# Designing a minibinder against a Burkholderia type VI secretion protein

The target is a type VI secretion protein from Burkholderia.

Target sequence: MKGRSSLVVCLGLVLLGMSGCSSTSTSTSPTQSAARAAVDGARAAYAAGDYGRTIAILGRAREIDGADVDTQVAAHKLLAFSYCVTNRVATCRAEFSKILDLNPRFELSPAEKGHPIWGPAFETARRRHASAS

Starting binder: SRFRREFERLLRRSRGRPSSREVRRFFRRRFGRRVSEEDLDEAIRLWERLKRWQRRQERRGLSEEEREQIFEFLLQFGLSIYLRLRQRRS

The predicted pose of the binder on its target:
Amino acid sequence: MKGRSSLVVCLGLVLLGMSGCSSTSTSTSPTQSAARAAVDGARAAYAAGDYGRTIAILGRAREIDGADVDTQVAAHKLLAFSYCVTNRVATCRAEFSKILDLNPRFELSPAEKGHPIWGPAFETARRRHASAS
Amino acid sequence: SRFRREFERLLRRSRGRPSSREVRRFFRRRFGRRVSEEDLDEAIRLWERLKRWQRRQERRGLSEEEREQIFEFLLQFGLSIYLRLRQRRS
């Protein structure tokens, strides 16, 4: 469901006076907008099962490096899943490592946990990341 | 893709729980003799691990959204097997 927009909730709260919502996202840069568009396009390709196109879109989208953490994590998650599904397991683990560099508390969702293809890759990346820190 | 539609039909007819025999037959039909019995055996072992994972998810009690997500993961896993077999085809 699409009823999860935090922006709508923040705007509703601001109607009471002084704004405390510093992250209302009114400061969307061109880089952030382009990165979100790339992730959205990659997500559509991923949903269609076009993992090669998913990888190509995200591999060419240099703007993702300048985007917020959530956008970067979303991009690398799509890459990780796409690489793992196409049997490029070492590259998949590298993408999970990048996610853990950005957010050390990142976890796969309950439905994603233990999945036979990417579950082991994520656990190996988590172990290696913990050891290297 | 044609593979995705055909595999999705298999999943829907089996209510998301095709037997290993059905899955084996499905992949053998698409690859014929260009894929070895050993490669098919490996593919079926991977599918059986997926079935165990699926049963674990189902024991949690699933929302409608979670059921749809798990169905998509079954499709994606079938696609992964297809790509692995295609790489080994000669």
């Amino acid at each position: 469901m699409k009823g999860r927009s935090s922006l709508v909730v923040c705007l509703g709260l601001v109607l009471l006076g002084m704004s405390g919502c510093s992250s209302t996202s009114t400061s969307t840069s061109p880089t952030q907008s382009a990165a979100r568009a790339a992730v959205d396009g990659a997500r559509a390709a991923y949903a269609a099962g076009d993992y090669g196109r998913t990888i190509a879109i995200l591999g060419r989208a240099r703007e993702i490096d300048g985007a917020d953490v959530d956008t970067q994590v979303a991009a690398h998650k799509l890459l990780a899943f796409s690489y793992c599904v196409t049997n490029r397991v070492a590259t998949c683990r590298a993408e999970f490592s990048k996610i853990l560099d950005l957010n050390p508390r990142f976890e796969l969702s309950p439905a994603e946990k233990g999945h036979p293809i990417w579950g082991p890759a994520f656990e190996t990346a988590r172990r290696r990341h913990a050891s290297a820190s | 893709s044609r593979f995705r539609r055909e595999f999705e039909r298999l999943l829907r007819r089996s209510r998301g729980r095709p037997s290993s025999r059905e899955v084996r037959r499905f992949f053998r039909r698409r690859f014929g003799r260009r894929v070895s019995e050993e490669d098919l055996d490996e593919a079926i072992r991977l599918w059986e691990r997926l079935k165990r994972w699926q049963r674990r998810q189902e024991r949690r009690g699933l929302s409608e959204e979670e059921r749809e997500q798990i169905f998509e993961f079954l499709l994606q896993f079938g696609l992964s097997i297809y790509l692995r077999l295609r790489q080994r085809r000669s």

All structures and outcomes here are computed, not measured, so real binding may differ.

## 1. E72Q and F77M

What happens when the binder's helix 4 takes E72Q and F77M?

Result: The pair is expected to help greatly, and this design becomes the incumbent. Neither residue at 72 makes steady contact. M77 keeps the phenylalanine's packing on target P116 and I117 but leaves H115, which binder L50 picks up. Flexible methionine may fit this loop better, though losing a charge at 72 could also matter.

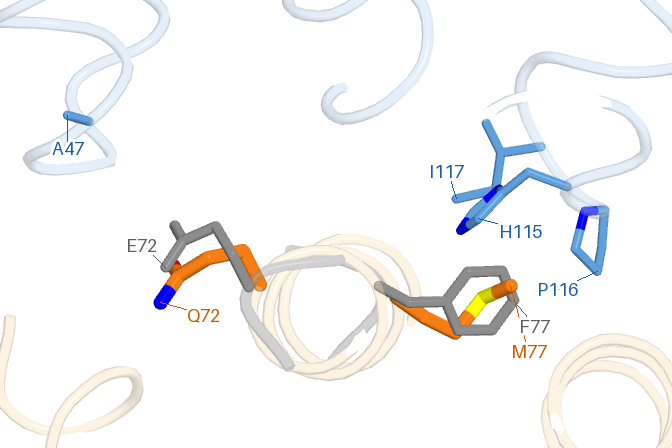
F77M and E72Q with target A47, H115, P116 and I117; old side chains are gray, new ones orange and target residues blue. These views use one predicted model apiece and draw its polar contacts as dashes; some don't hold up in repeat predictions, and the text doesn't count them.

## 2. R56I and L83K

How does the incumbent take R56I in helix 3 with L83K in helix 4?

Result: These are expected to hurt badly, and no reliable pose emerges. R56 only grazed target G114, while L83 rested on T86. Putting a charge at that packing site may be costly.

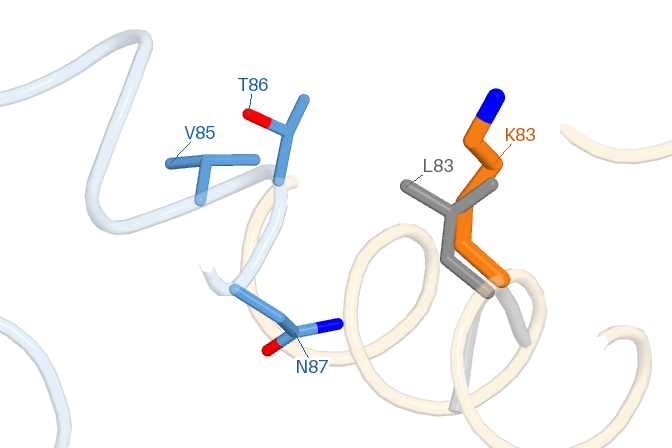
L83K, overlaid on the earlier pose, with target V85, T86 and N87.

## 3. L50F and W53F

What do two phenylalanines in helix 3, L50F and W53F, do?

Result: Expect them to hurt greatly. The binder shifts, and F50 keeps target P116 but loses H115. W53 lay across G114, H115 and P116 and hydrogen-bonded to the K113 backbone. F53, lacking the ring NH, loses that bond and moves toward P110.

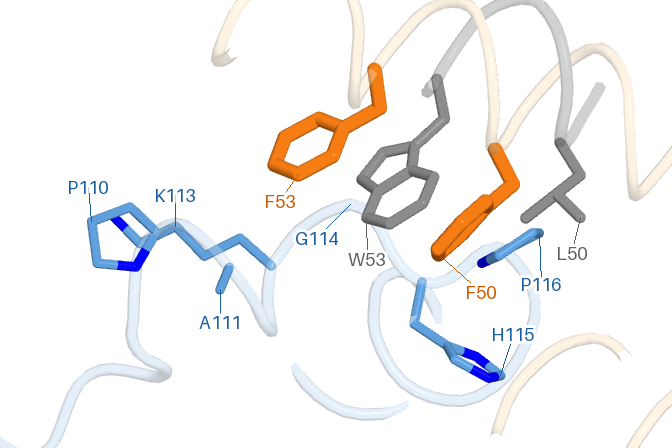
W53F and L50F beside the target loop from P110 to P116.

## 4. R4K and L83H

What follows from R4K in helix 1 and L83H in helix 4?

Result: The change is expected to hurt considerably. K4 gains hydrogen bonds to the backbone of target A47 and A48, which arginine only brushed, and H83 still meets T86. Elsewhere, binder W53 loses its K113 bond and R49 leaves P116, perhaps outweighing those gains.

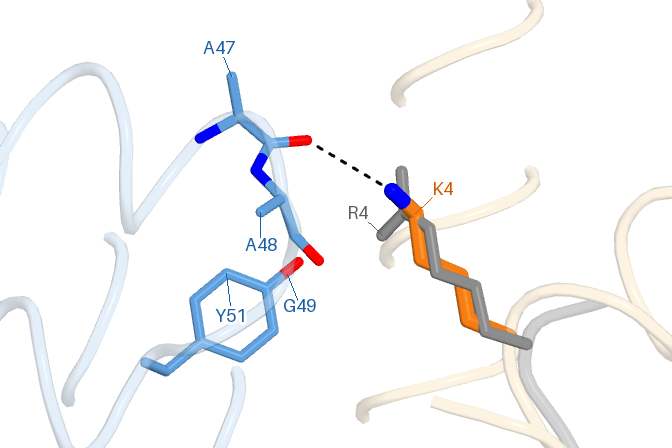
R4K with target A47, A48, G49 and Y51.

## 5. L79A and R84W

Suppose helix 4 takes L79A and R84W: what then?

Result: This is expected to hurt severely, leaving the pose uncertain. L79 packed against target Y51, and R84 hydrogen-bonded to N87. Alanine offers less surface, and rigid tryptophan may be a poor replacement for arginine's long polar reach.

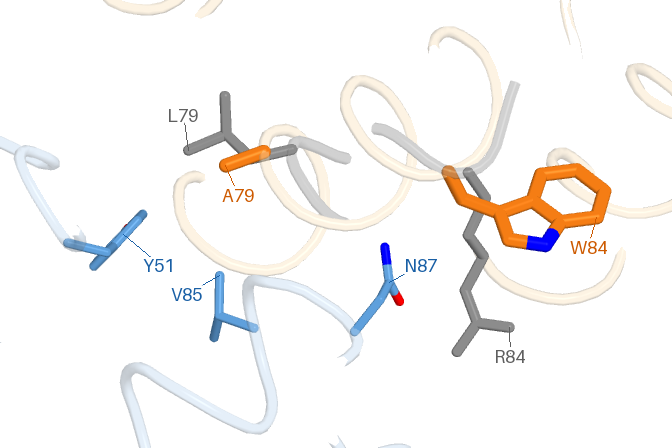
L79A and R84W with target Y51, V85 and N87.

## 6. L50W and Q76E

How about L50W in helix 3 with Q76E in helix 4?

Result: Together they are expected to hurt a great deal. W50 retains target H115 and P116, while E76 keeps the Y46 hydrogen bond and trades packing on V85 for Y46. Binder W53 loses H115 and its K113 bond, possibly crowded by the second tryptophan.

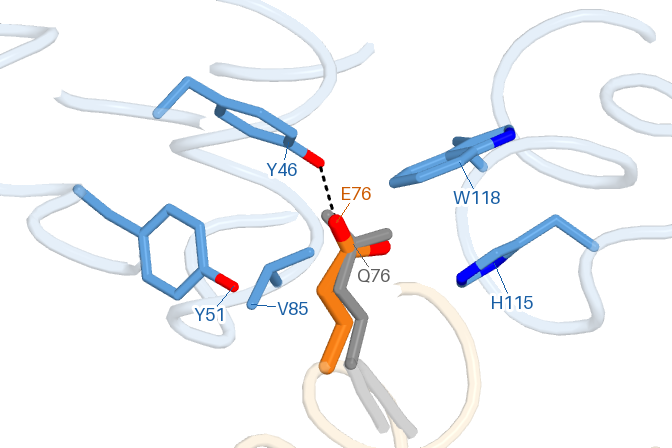
Q76E with target Y46, Y51, V85, H115 and W118.

## 7. I70L and F73Y

What comes of I70L and F73Y, both in helix 4?

Result: Small as they are, they are expected to hurt markedly. Position 70 has no lasting contact either way. Y73 keeps target H115 and W118 but gives up A111 and E112, suggesting little room for the added hydroxyl.

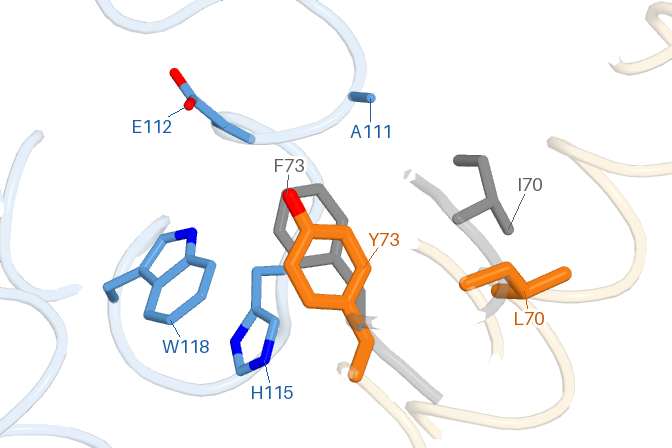
F73Y and I70L with target A111, E112, H115 and W118.

## 8. Q76E and M77F

What if Q76E accompanies M77F, which restores the starting residue?

Result: The combination is expected to hurt substantially. E76 again bonds to target Y46 and leaves V85. F77 regains H115 while binder L50 loses it, reversing the exchange in design 1 and consistent with methionine fitting better.

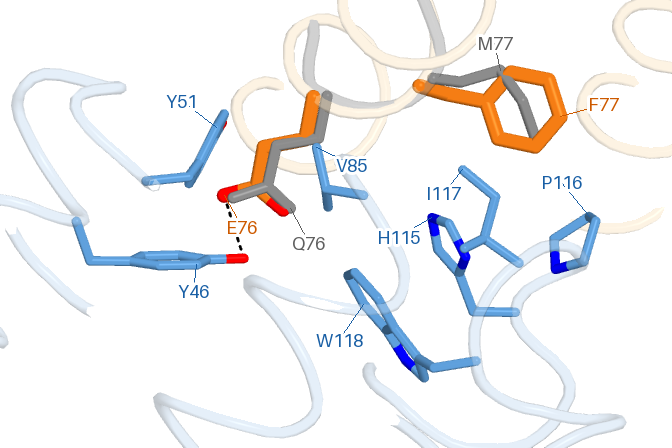
Q76E and M77F with target Y46, V85, H115, P116 and I117.

## 9. R56I and Q57R

Where do the helix 3 neighbours R56I and Q57R lead?

Result: They are expected to hurt sharply, with no dependable pose. The original residues only skimmed the target's P110 to G114 stretch, so contacts explain little. R56I is shared with design 2, making it a suspect, though never tested alone.

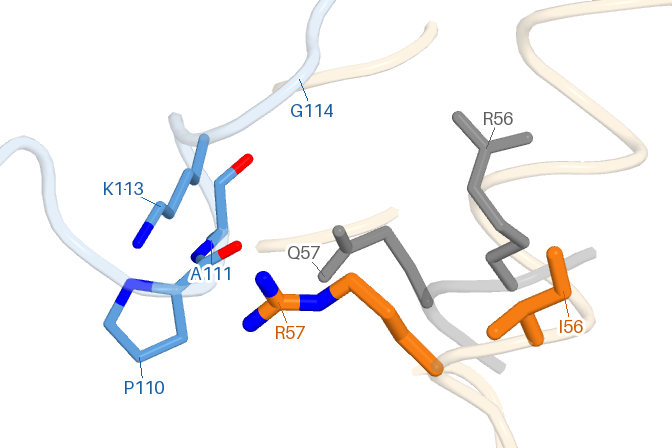
Q57R and R56I, overlaid on the earlier pose, with target P110, A111, K113 and G114.

## 10. P18A and W53F

How does W53F fare alongside the loop substitution P18A?

Result: This design is expected to hurt. Position 18 makes no stable contact before or after. F53 touches target A111 and G114 but again loses H115, P116 and the K113 bond, suggesting that tryptophan's breadth and NH matter.

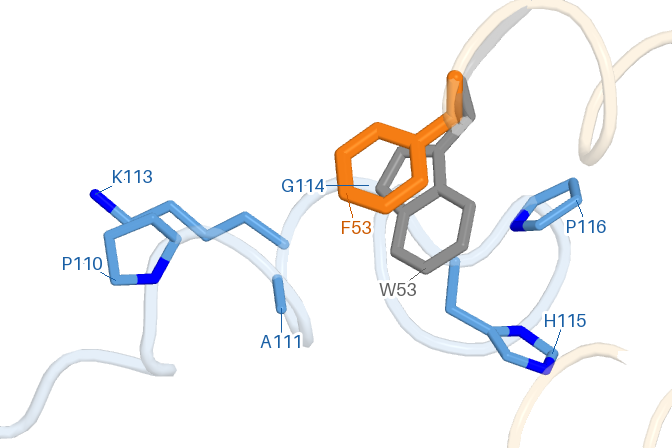
W53F beside the target loop from P110 to P116.

## 11. F73N and Q76M

What is the effect of F73N and Q76M in helix 4?

Result: Both together are expected to hurt heavily. N73 bonds to the target's A111 backbone but, of the ring's packing partners, keeps only W118. M76 rests on Y46 and W118 without glutamine's hydrogen bond to Y46, a plausible cost.

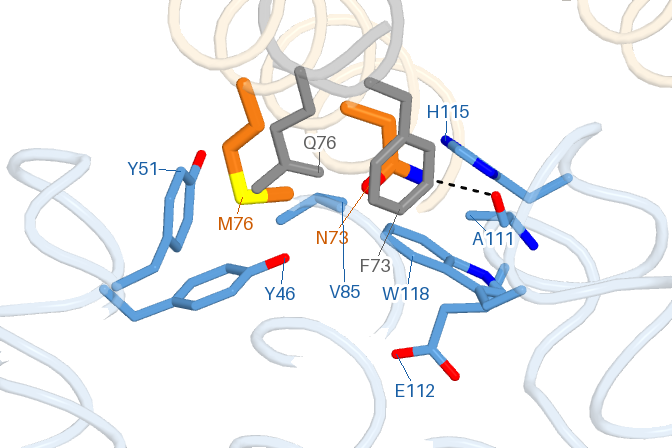
Q76M and F73N with target Y46, A111, H115 and W118.

## 12. Q76E and M77H

What happens when Q76E is paired with M77H?

Result: Expect this to hurt greatly, as the binder finds no convincing pose. Polar histidine may suit target P116 and I117 less than methionine does. Every design with E76 has also fared poorly, so the cause is unresolved.

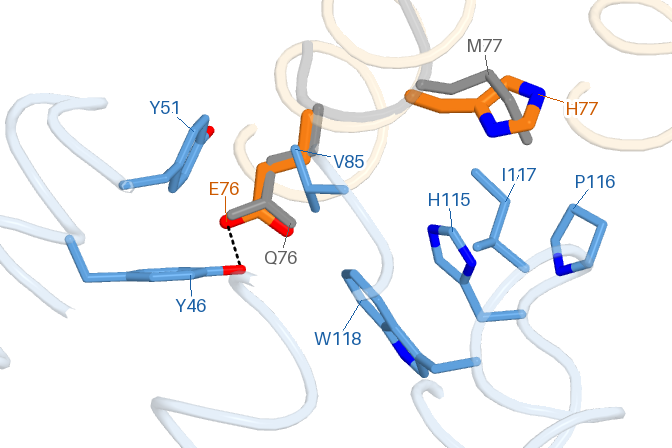
Q76E and M77H with target Y46, V85, P116 and I117.

## 13. F73G and Q76D

And what of F73G with Q76D, a helical turn apart?

Result: These are expected to help greatly, giving a new incumbent. G73 gives up the ring's packing, but its backbone hydrogen-bonds to target H115. D76 bonds to both Y46 and Y51, where glutamine bonded only to Y46, and packs against Y46, V85 and W118.

Binder Q69 and I70 also settle against A111. Shorter residues may let helix 4 sit closer, which would fit the poorer showing of Y73, N73, E76 and M76. Neither substitution can take the credit alone.

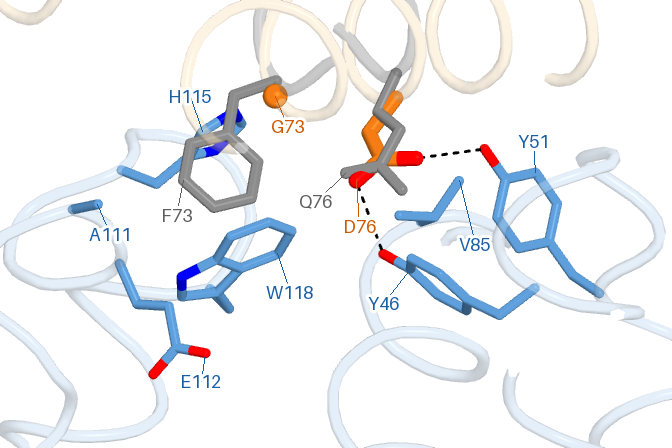
Q76D and F73G with target Y46, Y51, V85, H115 and W118.

## 14. Q72M and L79A

How does this incumbent respond to Q72M and L79A in helix 4?

Result: Little change is expected, and the incumbent stays. M72 packs against target A47, which glutamine hardly reached, and A79 still meets Y51. Position 79 may not need bulk, which casts suspicion on R84W in design 5, although the background differs.

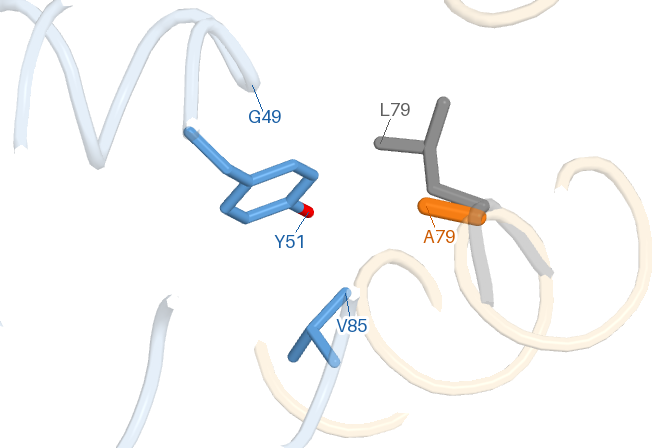
L79A with target G49, Y51 and V85.

## 15. S80I and Q87Y

What about S80I and Q87Y, further along helix 4?

Result: They are expected to hurt considerably. I80 keeps serine's packing on target V85 and I117 but has no hydroxyl to bond to the V85 backbone. Y87 loses glutamine's faint touch on target N87, and binder R84 loses its bond there. The missing polar links are a likely cost.

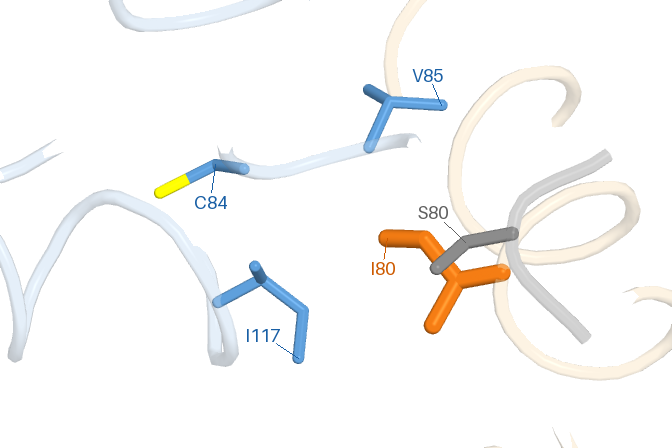
S80I with target C84, V85 and I117.

## 16. L50F and L79M

What results from L50F in helix 3 and L79M in helix 4?

Result: The pair is expected to hurt. F50 keeps target H115 and P116, and M79 keeps Y51. Only binder R49's contact with P116 disappears, so the contacts offer little explanation.

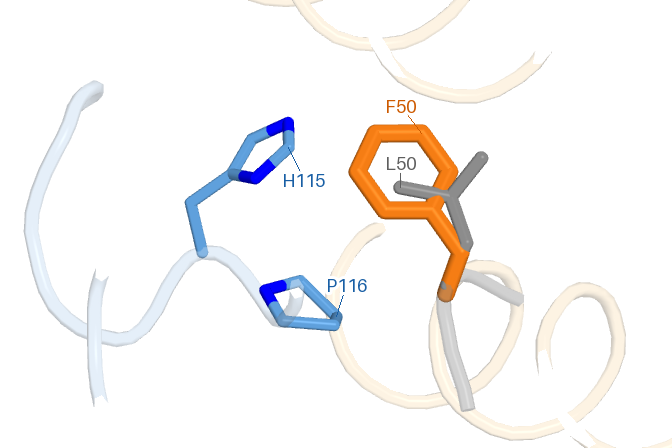
L50F with target H115 and P116.

## What this target wants

The best design is design 13, carrying E72Q, F73G, Q76D and F77M. It is expected to improve greatly on the start, with a confidently predicted interface.

Final binder: SRFRREFERLLRRSRGRPSSREVRRFFRRRFGRRVSEEDLDEAIRLWERLKRWQRRQERRGLSEEEREQIFQGLLDMGLSIYLRLRQRRS

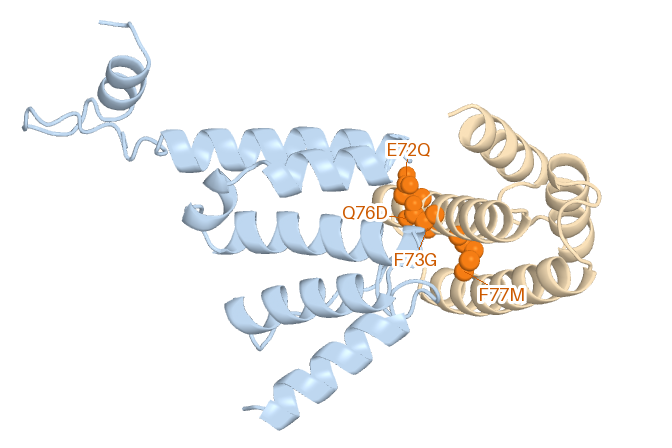
The final complex, with the target pale blue, the binder pale orange and side chains that differ from the start as orange spheres.

On binder helix 3, the predictions favor leucine at 50 and tryptophan at 53 against the target's K113 to P116 loop. On helix 4, they favor glycine at 73 together with aspartate at 76, which links target Y46 and Y51, followed by flexible, nonpolar methionine at 77 on P116 and I117. Small, polar S80, nonpolar L83 and long, polar R84 hold target V85, T86 and N87, while binder positions 72 and 79 appear more tolerant.

The predictions disfavor designs with aromatics at 50, phenylalanine at 53, isoleucine at 56, glutamate at 76, lysine or histidine at 83, or bulky hydrophobic residues at 80 or 84. Each was tried only with a partner substitution, so these warnings remain inferences.